# Reading an antibody interface on a PAS domain protein

The surface covered by this antibody Fv is a largely polar patch, where a charged helix runs into a loop rich in serine and asparagine. It belongs to a PAS domain-containing protein from a Candidatus Lokiarchaeota archaeon.

Target sequence: MGKNNINIEFFRGIIESIPAEIVIIDNNHKILLANKFAREKYSNSSPQLREGNSIFACHKNEKSHQIIQNAYDEIKKGKDRVYIYNSDETGKPAYLIAVRDSERNILGYYEWFE

Starting antibody: VH: QVQLQQSGAELVKPGASVKISCKASGYTSTVAVYNWVKQRPGKGLEWIGQIGTSTGKTNYNGKFKGKATLTADKSSSTAYMQFSSLTSEDSAVYFCARIDFIYGDDRGYWGQGTTLTVSS VL: DIQMTQTTSSLSASLGDRVSISCRASQDIINDLNWYQQKPDGTVKLLIHYADKLQSGVPSRFSGSGFGTDYSLTITNLEQEDIATYFCQQFYSETRTFGAGTKLEIK

Predicted structure:
């Protein structure tokens, strides 16, 4: 019987392997983690999608900044999932998804594309 | 260990087209970006463009738009760069470089280079 | 396009020395910078990614540092195999650009 050990490295590995772009952002709008699919897709972003960079600096236009800020304000009001826009590439909706602890404190958010 | 093997040297006439290949072997990630770089003697290095292996998304140096076309074949782990309307200015060594996206430590690899000579 | 300047085109040093190679960007590139080594036979490899992240398999005597517009590659305990030309390259902007290179020789 092997050990079942779920630690931070295991969770990072799960996020890295999900076959969808995932960018996780803190309450200061700084990138905490971009998985390998996001890093490939946005490999030409300016600046690069990496830990510590502002999501607003990473090639988003000013309209997108306001849409994301408004969605984050709705998350602060208690919503867990807020529509932001349709993807130019797929035409499908994108959402901001709240990340909360067990006491519902906001830890950050991520963008989700259908 | 990932290795990139480029196709052999090319000697062509002005106005011709050429397609240079770059085959990845060994353990490879399915998520990577290929970059192409031009090196002329005494002229340093110029970035031509890049292509992502999952999305097929390309980005080009504006200087090479319409001149270079980047493609990739995921099933054969091979990237291609096609040049058209060649002139003597295109004589150079061309490198492919691949970045594999691996959690915690993205890894970069270079091919051996392909010499292109355009001679009238 | 962002200009990358390596002011020193050629550098001579002795075995065992510590050397630093400078690279300056024409604007802040927020550590979106690579260092490459090109050996005399023409082979190229990536040494440093994101200004200071050492590539797997590269000796720890290589290191990168810097911020903003000013970056450095440092080689300690210089060895004969370090004879090469070293290039910086920014990937902050869509059009990547390289420095002109610094040729390292052992005297």
């Amino acid at each position: 019987m092997g050990k079942n050990n779920i630690n931070i490295e295991f969770f990072r590995g799960i996020i890295e392997s999900i076959p969808a772009e995932i960018v996780i952002i803190d309450n200061n709008h700084k990138i905490l983690l971009a998985n390998k699919f996001a890093r490939e897709k946005y490999s030409n972003s300016s600046p690069q999608l990496r830990e510590g960079n502002s999501i607003f600096a990473c090639h988003k236009n000013e309209k997108s900044h306001q849409i994301i800020q408004n969605a984050y304000d709705e998350i602060k009001k208690g919503k867990d999932r807020v529509y932001i826009y349709n993807s130019d590439e797929t035409g499908k909706p994108a959402y901001l998804i709240a990340v909360r602890d067990s006491e519902r404190n906001i830890l950050g958010y991520y963008e989700w594309f259908e | 260990q990932v290795q990139l093997q480029q196709s052999g040297a090319e000697l062509v006439k002005p106005g011709a087209s050429v397609k240079i290949s770059c085959k990845a072997s060994g353990y490879t990630s399915t998520v990577a970006v290929y970059n192409w770089v031009k090196q002329r003697p005494g002229k340093g290095l110029e970035w031509i463009g890049q292509i992502g292996t999952s999305t097929g998304k390309t980005n080009y140096n504006g200087k090479f738009k319409g001149k270079a076309t980047l493609t990739a074949d995921k099933s054969s782990s091979t990237a291609y760069m096609q040049f058209s309307s060649l002139t003597s200015e295109d004589s150079a060594v061309y490198f492919c470089a691949r970045i594999d996206f691996i959690y915690g430590d993205d890894r970069g690899y270079w091919g051996q280079g392909t010499t292109l000579t355009v001679s009238s | 396009d962002i200009q990358m300047t390596q002011t020193t085109s050629s550098l001579s040093a002795s075995l065992g020395d510590r050397v630093s190679i400078s690279c300056r960007a024409s604007q802040d590139i927020i550590n979106d910078l690579n260092w490459y080594q090109q050996k005399p036979d023409g082979t190229v490899k990536l040494l440093i990614h994101y200004a200071d992240k050492l590539q797997s398999g590269v000796p720890s005597r290589f290191s990168g540092s810097g911020f903003g517009t000013d970056y450095s590659l440092t080689i300690t305990n210089l060895e004969q195999e370090d004879i090469a030309t070293y290039f910086c390259q920014q990937f902050y902007s869509e059009t990547r650009t390289f420095g002109a290179g610094t040729k390292l020789e052992i005297k």

All structures and outcomes here are computed, so a model's prediction, not an assay, decides how each mutant ranks. Antibody residues are marked VH or VL and numbered sequentially along each chain.

At the outset, VH covers the target's helix around Lys36 to Lys41, VL meets the loop from Ser46 to Arg50, and both reach Ser43 and Asn44 in between. Each mutant is built on the current lead, initially the starting antibody, and compared with it.

## 1. What do threonine in place of VH Asn59 and asparagine in place of VL Phe91 do?

Predicted binding is sharply reduced, and the mutant has no reliable pose. VH Asn59 in CDR-H2 normally rests against target Asn44, while VL Phe91 in CDR-L3 lies against target Gln48 and hydrogen-bonds to it through its backbone. Losing the ring may remove important support, but the two mutations cannot be judged separately.

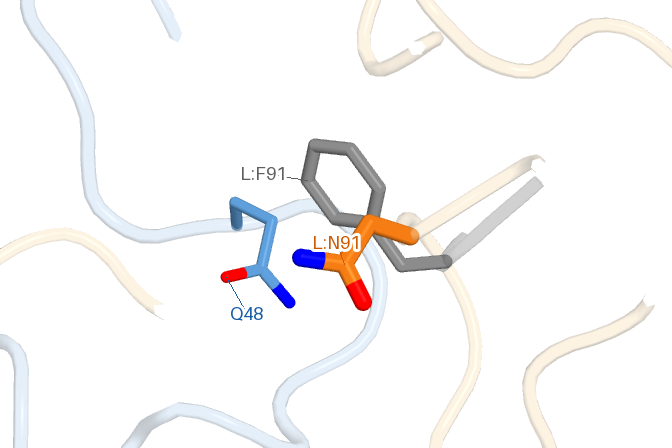
Asparagine (orange) in place of VL Phe91 (gray), overlaid on the earlier pose beside target Gln48 (blue). Throughout, dashed lines are the polar contacts of just the one model drawn; the discussion ignores those that don't recur across predictions.

## 2. How does valine in place of VH Phe101 fare?

It scores far below the lead. The phenylalanine in CDR-H3 spans target Lys36, Arg39 and Glu40, whose long side chains offer nonpolar surface beneath their charged tips. Valine is probably too short to cover them, and the model finds no convincing placement for the antibody.

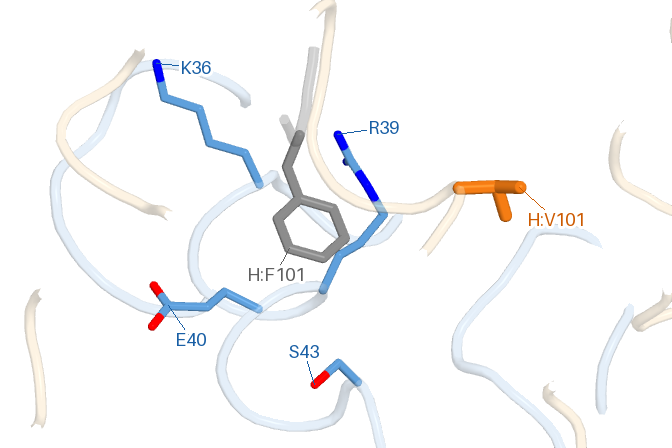
Valine in place of VH Phe101, overlaid on the earlier pose with target Lys36, Arg39, Glu40 and Ser43.

## 3. What happens with aspartate in place of VL Tyr50?

Predicted binding is essentially unchanged. The tyrosine in CDR-L2 lies against target Gln48 and Arg50, whereas aspartate forms a salt bridge with that arginine. The exchange of packing for charge pairing appears roughly even, and the lead keeps tyrosine.

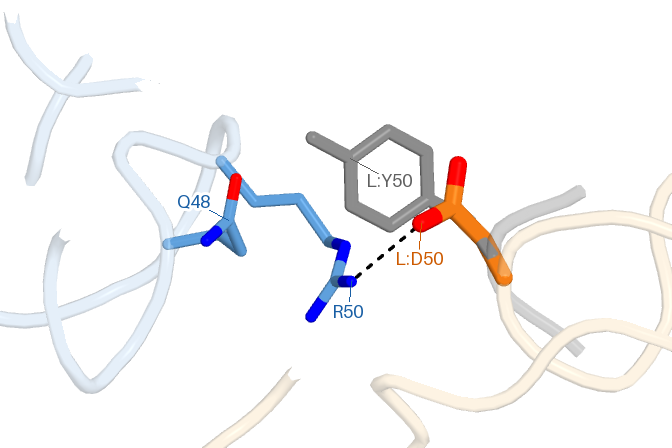
Aspartate in place of VL Tyr50, with target Gln48 and Arg50.

## 4. What does asparagine in place of VL Ile30 do?

Predicted binding is improved, and this mutant becomes the current lead. Both residues use their backbone to hydrogen-bond from CDR-L1 to target Arg50, so the contacts do not explain the gain. A polar side chain may simply suit these polar surroundings better.

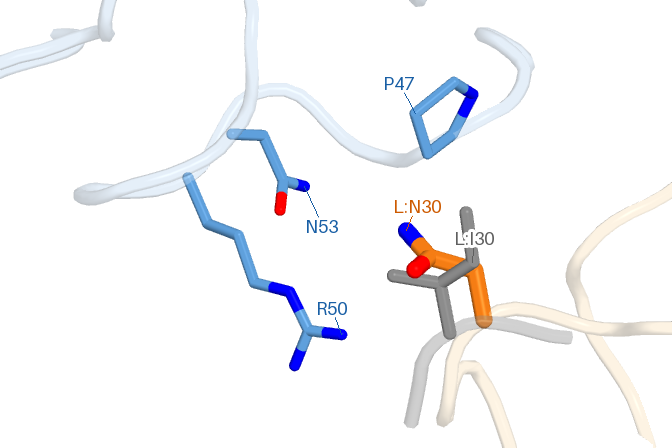
Asparagine in place of VL Ile30, with target Pro47, Arg50 and Asn53.

## 5. How does glutamine in place of VL Asp32 compare?

The mutant ranks far lower and lacks a dependable pose. The aspartate in CDR-L1 forms a salt bridge with target Arg50, touches Gln48 and hydrogen-bonds to the Gln48 backbone. Glutamine is neutral and longer, so it probably sacrifices both the charge pairing and the close fit.

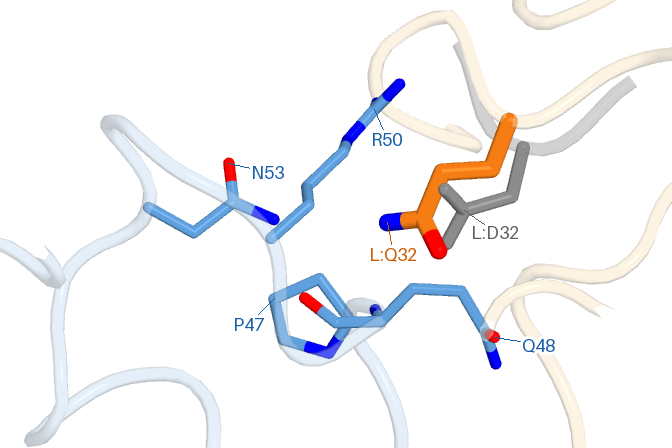
Glutamine in place of VL Asp32, overlaid on the earlier pose with target Pro47, Gln48, Arg50 and Asn53.

## 6. What follows from histidine in place of VH Lys57?

Predicted binding is reduced. The lysine reaches from CDR-H2 to hydrogen-bond with the backbone of target Lys41, while histidine, perhaps too short, makes no lasting contact. A hydrogen bond gained between VH Tyr103 and target Arg12 does not make up the difference.

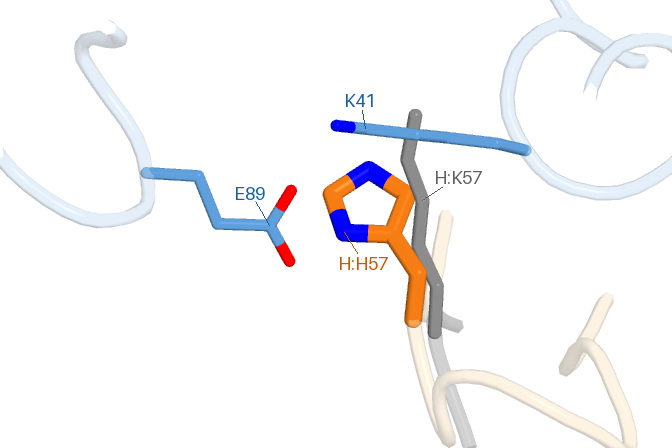
Histidine in place of VH Lys57, with target Lys41 and Glu89.

## 7. What happens with arginine in place of VL Tyr50?

It scores about level with the lead and is not kept. Arginine gives up the tyrosine's contact with target Gln48 but still lies against target Arg50, bringing two positive charges close together. Since aspartate also ties, charge seems to matter little here.

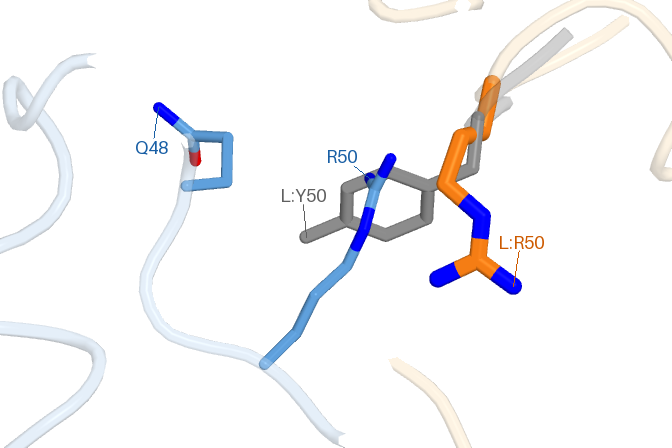
Arginine in place of VL Tyr50, with target Gln48 and Arg50.

## 8. And phenylalanine in place of VL Tyr50?

Predicted binding holds steady, so tyrosine stays. Phenylalanine covers target Gln48 and Arg50 just as tyrosine does, suggesting that the hydroxyl adds little.

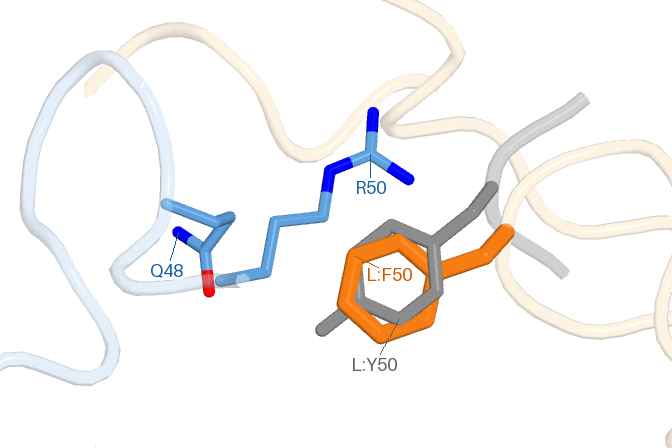
Phenylalanine in place of VL Tyr50, with target Gln48 and Arg50.

## 9. How does alanine in place of VH Thr53 fare?

This mutant ranks higher and takes over as lead. Position 53 in CDR-H2 keeps its backbone hydrogen bond to target Glu40. The backbone of VH Ala32 now bonds to that glutamate too, and VH Thr55 presses against it, although VL Glu94 loses touch with target Asn44. The smaller side chain may let the VH loops close more snugly around Glu40.

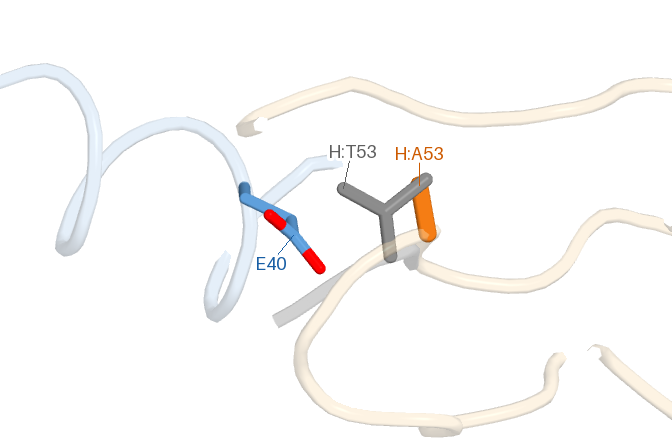
Alanine in place of VH Thr53, with target Glu40.

## 10. What does leucine in place of VH Ser54 do?

Predicted binding is about the same, and serine is retained. Serine hydrogen-bonds to target Glu40 through both backbone and side chain. Leucine keeps the backbone bond and adds nonpolar contact with target Phe37, but VH Ala53 loses its bond to Glu40 and VH Thr55 its packing there. Gains and losses seem to cancel.

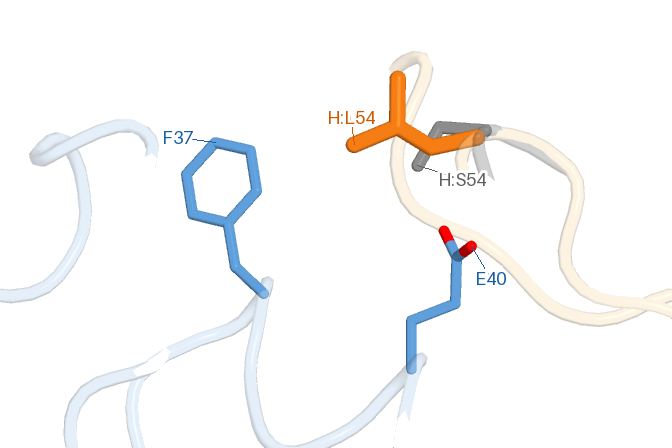
Leucine in place of VH Ser54, with target Phe37 and Glu40.

## 11. What comes of tryptophan in place of VH Ser29 and glycine in place of VL Tyr50?

The pair scores below the lead. Tryptophan in CDR-H1 only grazes target Lys36, as serine does. Glycine abandons target Gln48 and Arg50, and new contacts from VH Gln50 and VL Glu94 to target Asn44 fail to compensate. Every tolerated replacement of VL Tyr50 still reaches Arg50, which makes glycine the likelier cause, though neither mutation is tested alone.

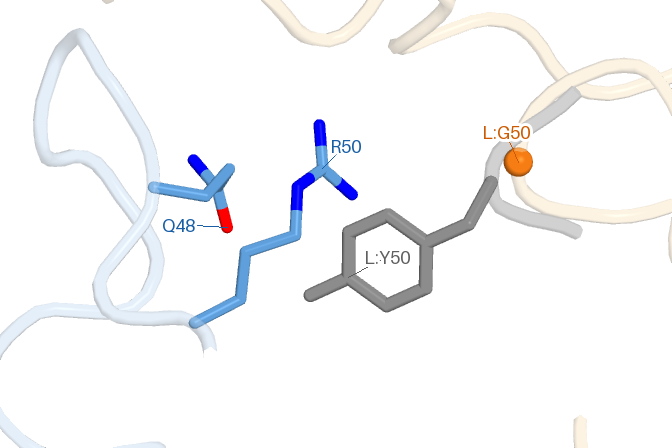
Glycine in place of VL Tyr50, with target Gln48 and Arg50.

## 12. What do aspartate in place of VH Tyr103 and tyrosine in place of VL Arg96 do?

Together they improve predicted binding, and both enter the lead. In CDR-H3, Tyr103 contacts target Arg12, Glu16 and Leu33. Aspartate instead forms a salt bridge with target Lys36, despite sitting near the negative Glu16. In CDR-L3, the new tyrosine preserves arginine's hydrogen bond to the target Ser43 backbone and adds packing against Asn44.

Elsewhere, VH Val33 and Asp100 settle against target Ser43, and VH Lys57 against Lys41, while some VH contacts with Glu40 and Lys36 lapse. Either mutation, or both, could account for the gain.

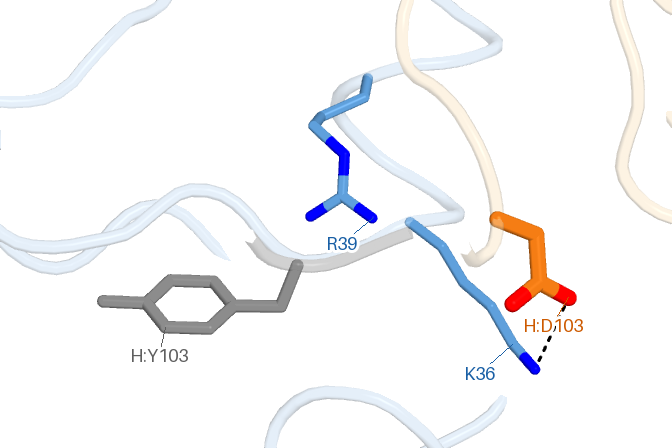
Aspartate in place of VH Tyr103, with target Lys36 and Arg39 and the old antibody overlaid on the new pose.

## 13. How does serine in place of VH Ala32 compare?

Predicted binding is greatly reduced. The backbone hydrogen bond from this CDR-H1 position to target Glu40 survives, so the local contact does not explain the drop. The hydroxyl may disturb neighboring CDR-H3, where VH Asp100 and Asp103 stop packing against target Ser43 and Lys36, respectively, and VH Ile102 meets Lys36.

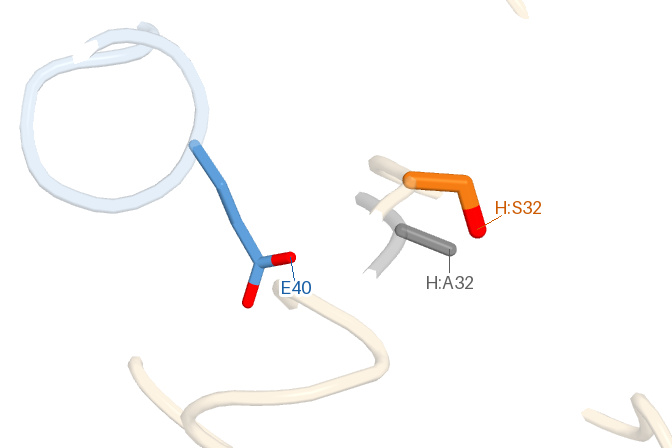
Serine in place of VH Ala32, with target Glu40.

## 14. What happens with glycine in place of VH Ser54 and tryptophan in place of VL Tyr96?

The mutant falls far below the lead, with no trustworthy pose. Glycine removes the hydroxyl that bonds to target Glu40, and tryptophan replaces the tyrosine fitted against target Ser43 and Asn44. Leucine at VH 54 manages without that hydroxyl, so added loop flexibility or crowding by tryptophan seems more plausible, but their effects are not separated.

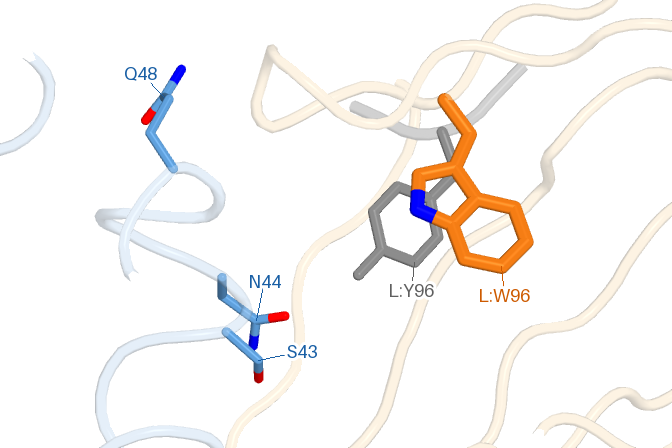
Tryptophan in place of VL Tyr96, with target Ser43, Asn44 and Gln48.

## 15. What does glutamate in place of VH Ile102 do?

It ranks much lower. Isoleucine in CDR-H3 lies across target Arg39 and Glu40 and makes a backbone hydrogen bond to Arg39. Glutamate only brushes the arginine, forming no salt bridge, and VH packing against target Lys36, Lys41 and Ser43 also slips. This position apparently favors a nonpolar side chain despite the charges around it.

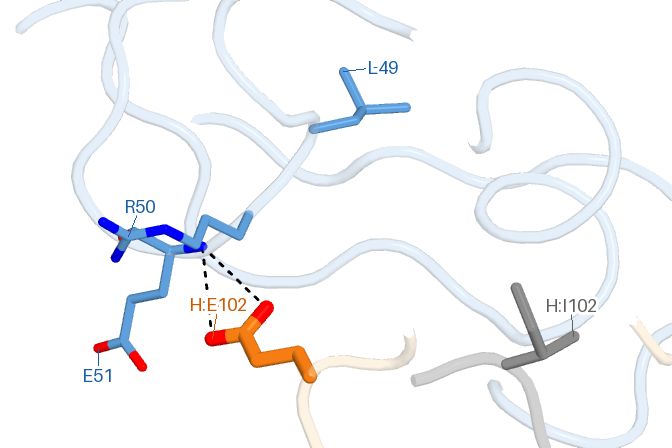
Glutamate in place of VH Ile102, with target Leu49, Arg50 and Glu51 and the old antibody overlaid on the new pose.

## 16. How does tyrosine in place of VH Phe101 fare?

Predicted binding is effectively unchanged, and phenylalanine stays. Tyrosine still rests on target Arg39, though the backbone hydrogen bond to it is lost. Alongside the earlier valine result, this suggests that a large ring is what counts.

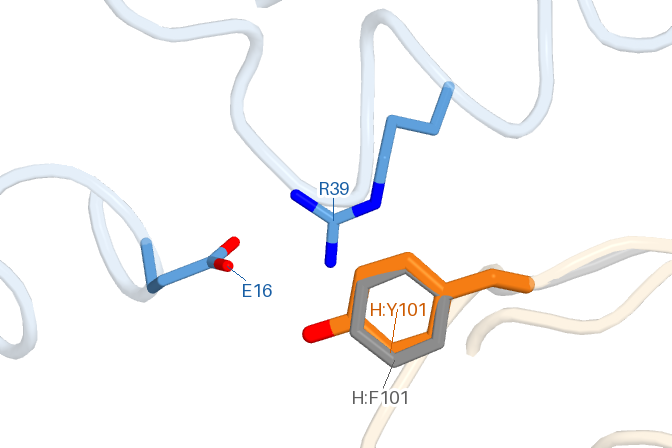
Tyrosine in place of VH Phe101, with target Glu16 and Arg39.

## 17. What comes of serine in place of VH Asn59 and glutamine in place of VH Ile102?

Predicted binding drops steeply. Serine keeps a hydrogen bond to target Asn44 but loses asparagine's packing. Glutamine leaves target Arg39 and Glu40 and only skims Lys36. As with glutamate at this position, VH packing against target Lys41 and Ser43 is lost, which points toward the missing isoleucine without clearing the serine.

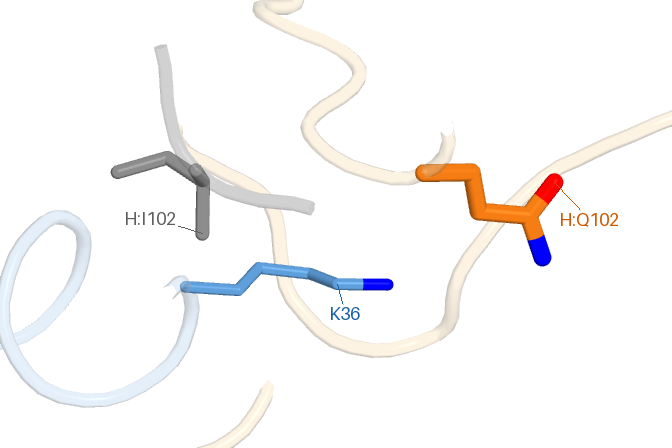
Glutamine in place of VH Ile102, with target Lys36 and the old antibody overlaid on the new pose.

## What the predictions favor on this target

The best design is mutant 12, which carries VH Ala53 and Asp103 with VL Asn30 and Tyr96. It ranks far above the starting antibody, and its interface is modelled with confidence.

Final antibody: VH: QVQLQQSGAELVKPGASVKISCKASGYTSTVAVYNWVKQRPGKGLEWIGQIGASTGKTNYNGKFKGKATLTADKSSSTAYMQFSSLTSEDSAVYFCARIDFIDGDDRGYWGQGTTLTVSS VL: DIQMTQTTSSLSASLGDRVSISCRASQDINNDLNWYQQKPDGTVKLLIHYADKLQSGVPSRFSGSGFGTDYSLTITNLEQEDIATYFCQQFYSETYTFGAGTKLEIK

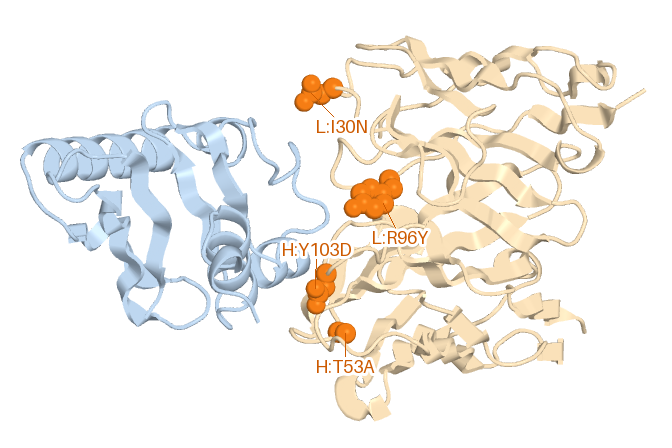
The whole final complex, with the target pale blue, the antibody pale orange and the side chains that differ from the start as orange spheres.

Along the target's helix, the predictions favor an aromatic ring at VH 101 and nonpolar isoleucine at VH 102, both against Arg39. Target Glu40 collects hydrogen bonds from VH 32, 54 and 55, with alanine preferred at VH 32 and 53. Lysine at VH 57 reaches the backbone of target Lys41.

Along the loop, they favor aspartate at VL 32 to pair with target Arg50, and asparagine over isoleucine at VL 30. VL 50 accepts varied side chains that reach Arg50. Aspartate at VH 103, facing target Lys36, and tyrosine at VL 96, facing Ser43 and Asn44, are supported only as a pair. VH Asn59 and VL Phe91 seem worth keeping, though neither is changed alone.

The changes to avoid, by these predictions, are shrinking VH 101, making VH 102 polar, adding a hydroxyl at VH 32, shortening VH Lys57 to histidine and trading VL Asp32 for neutral glutamine.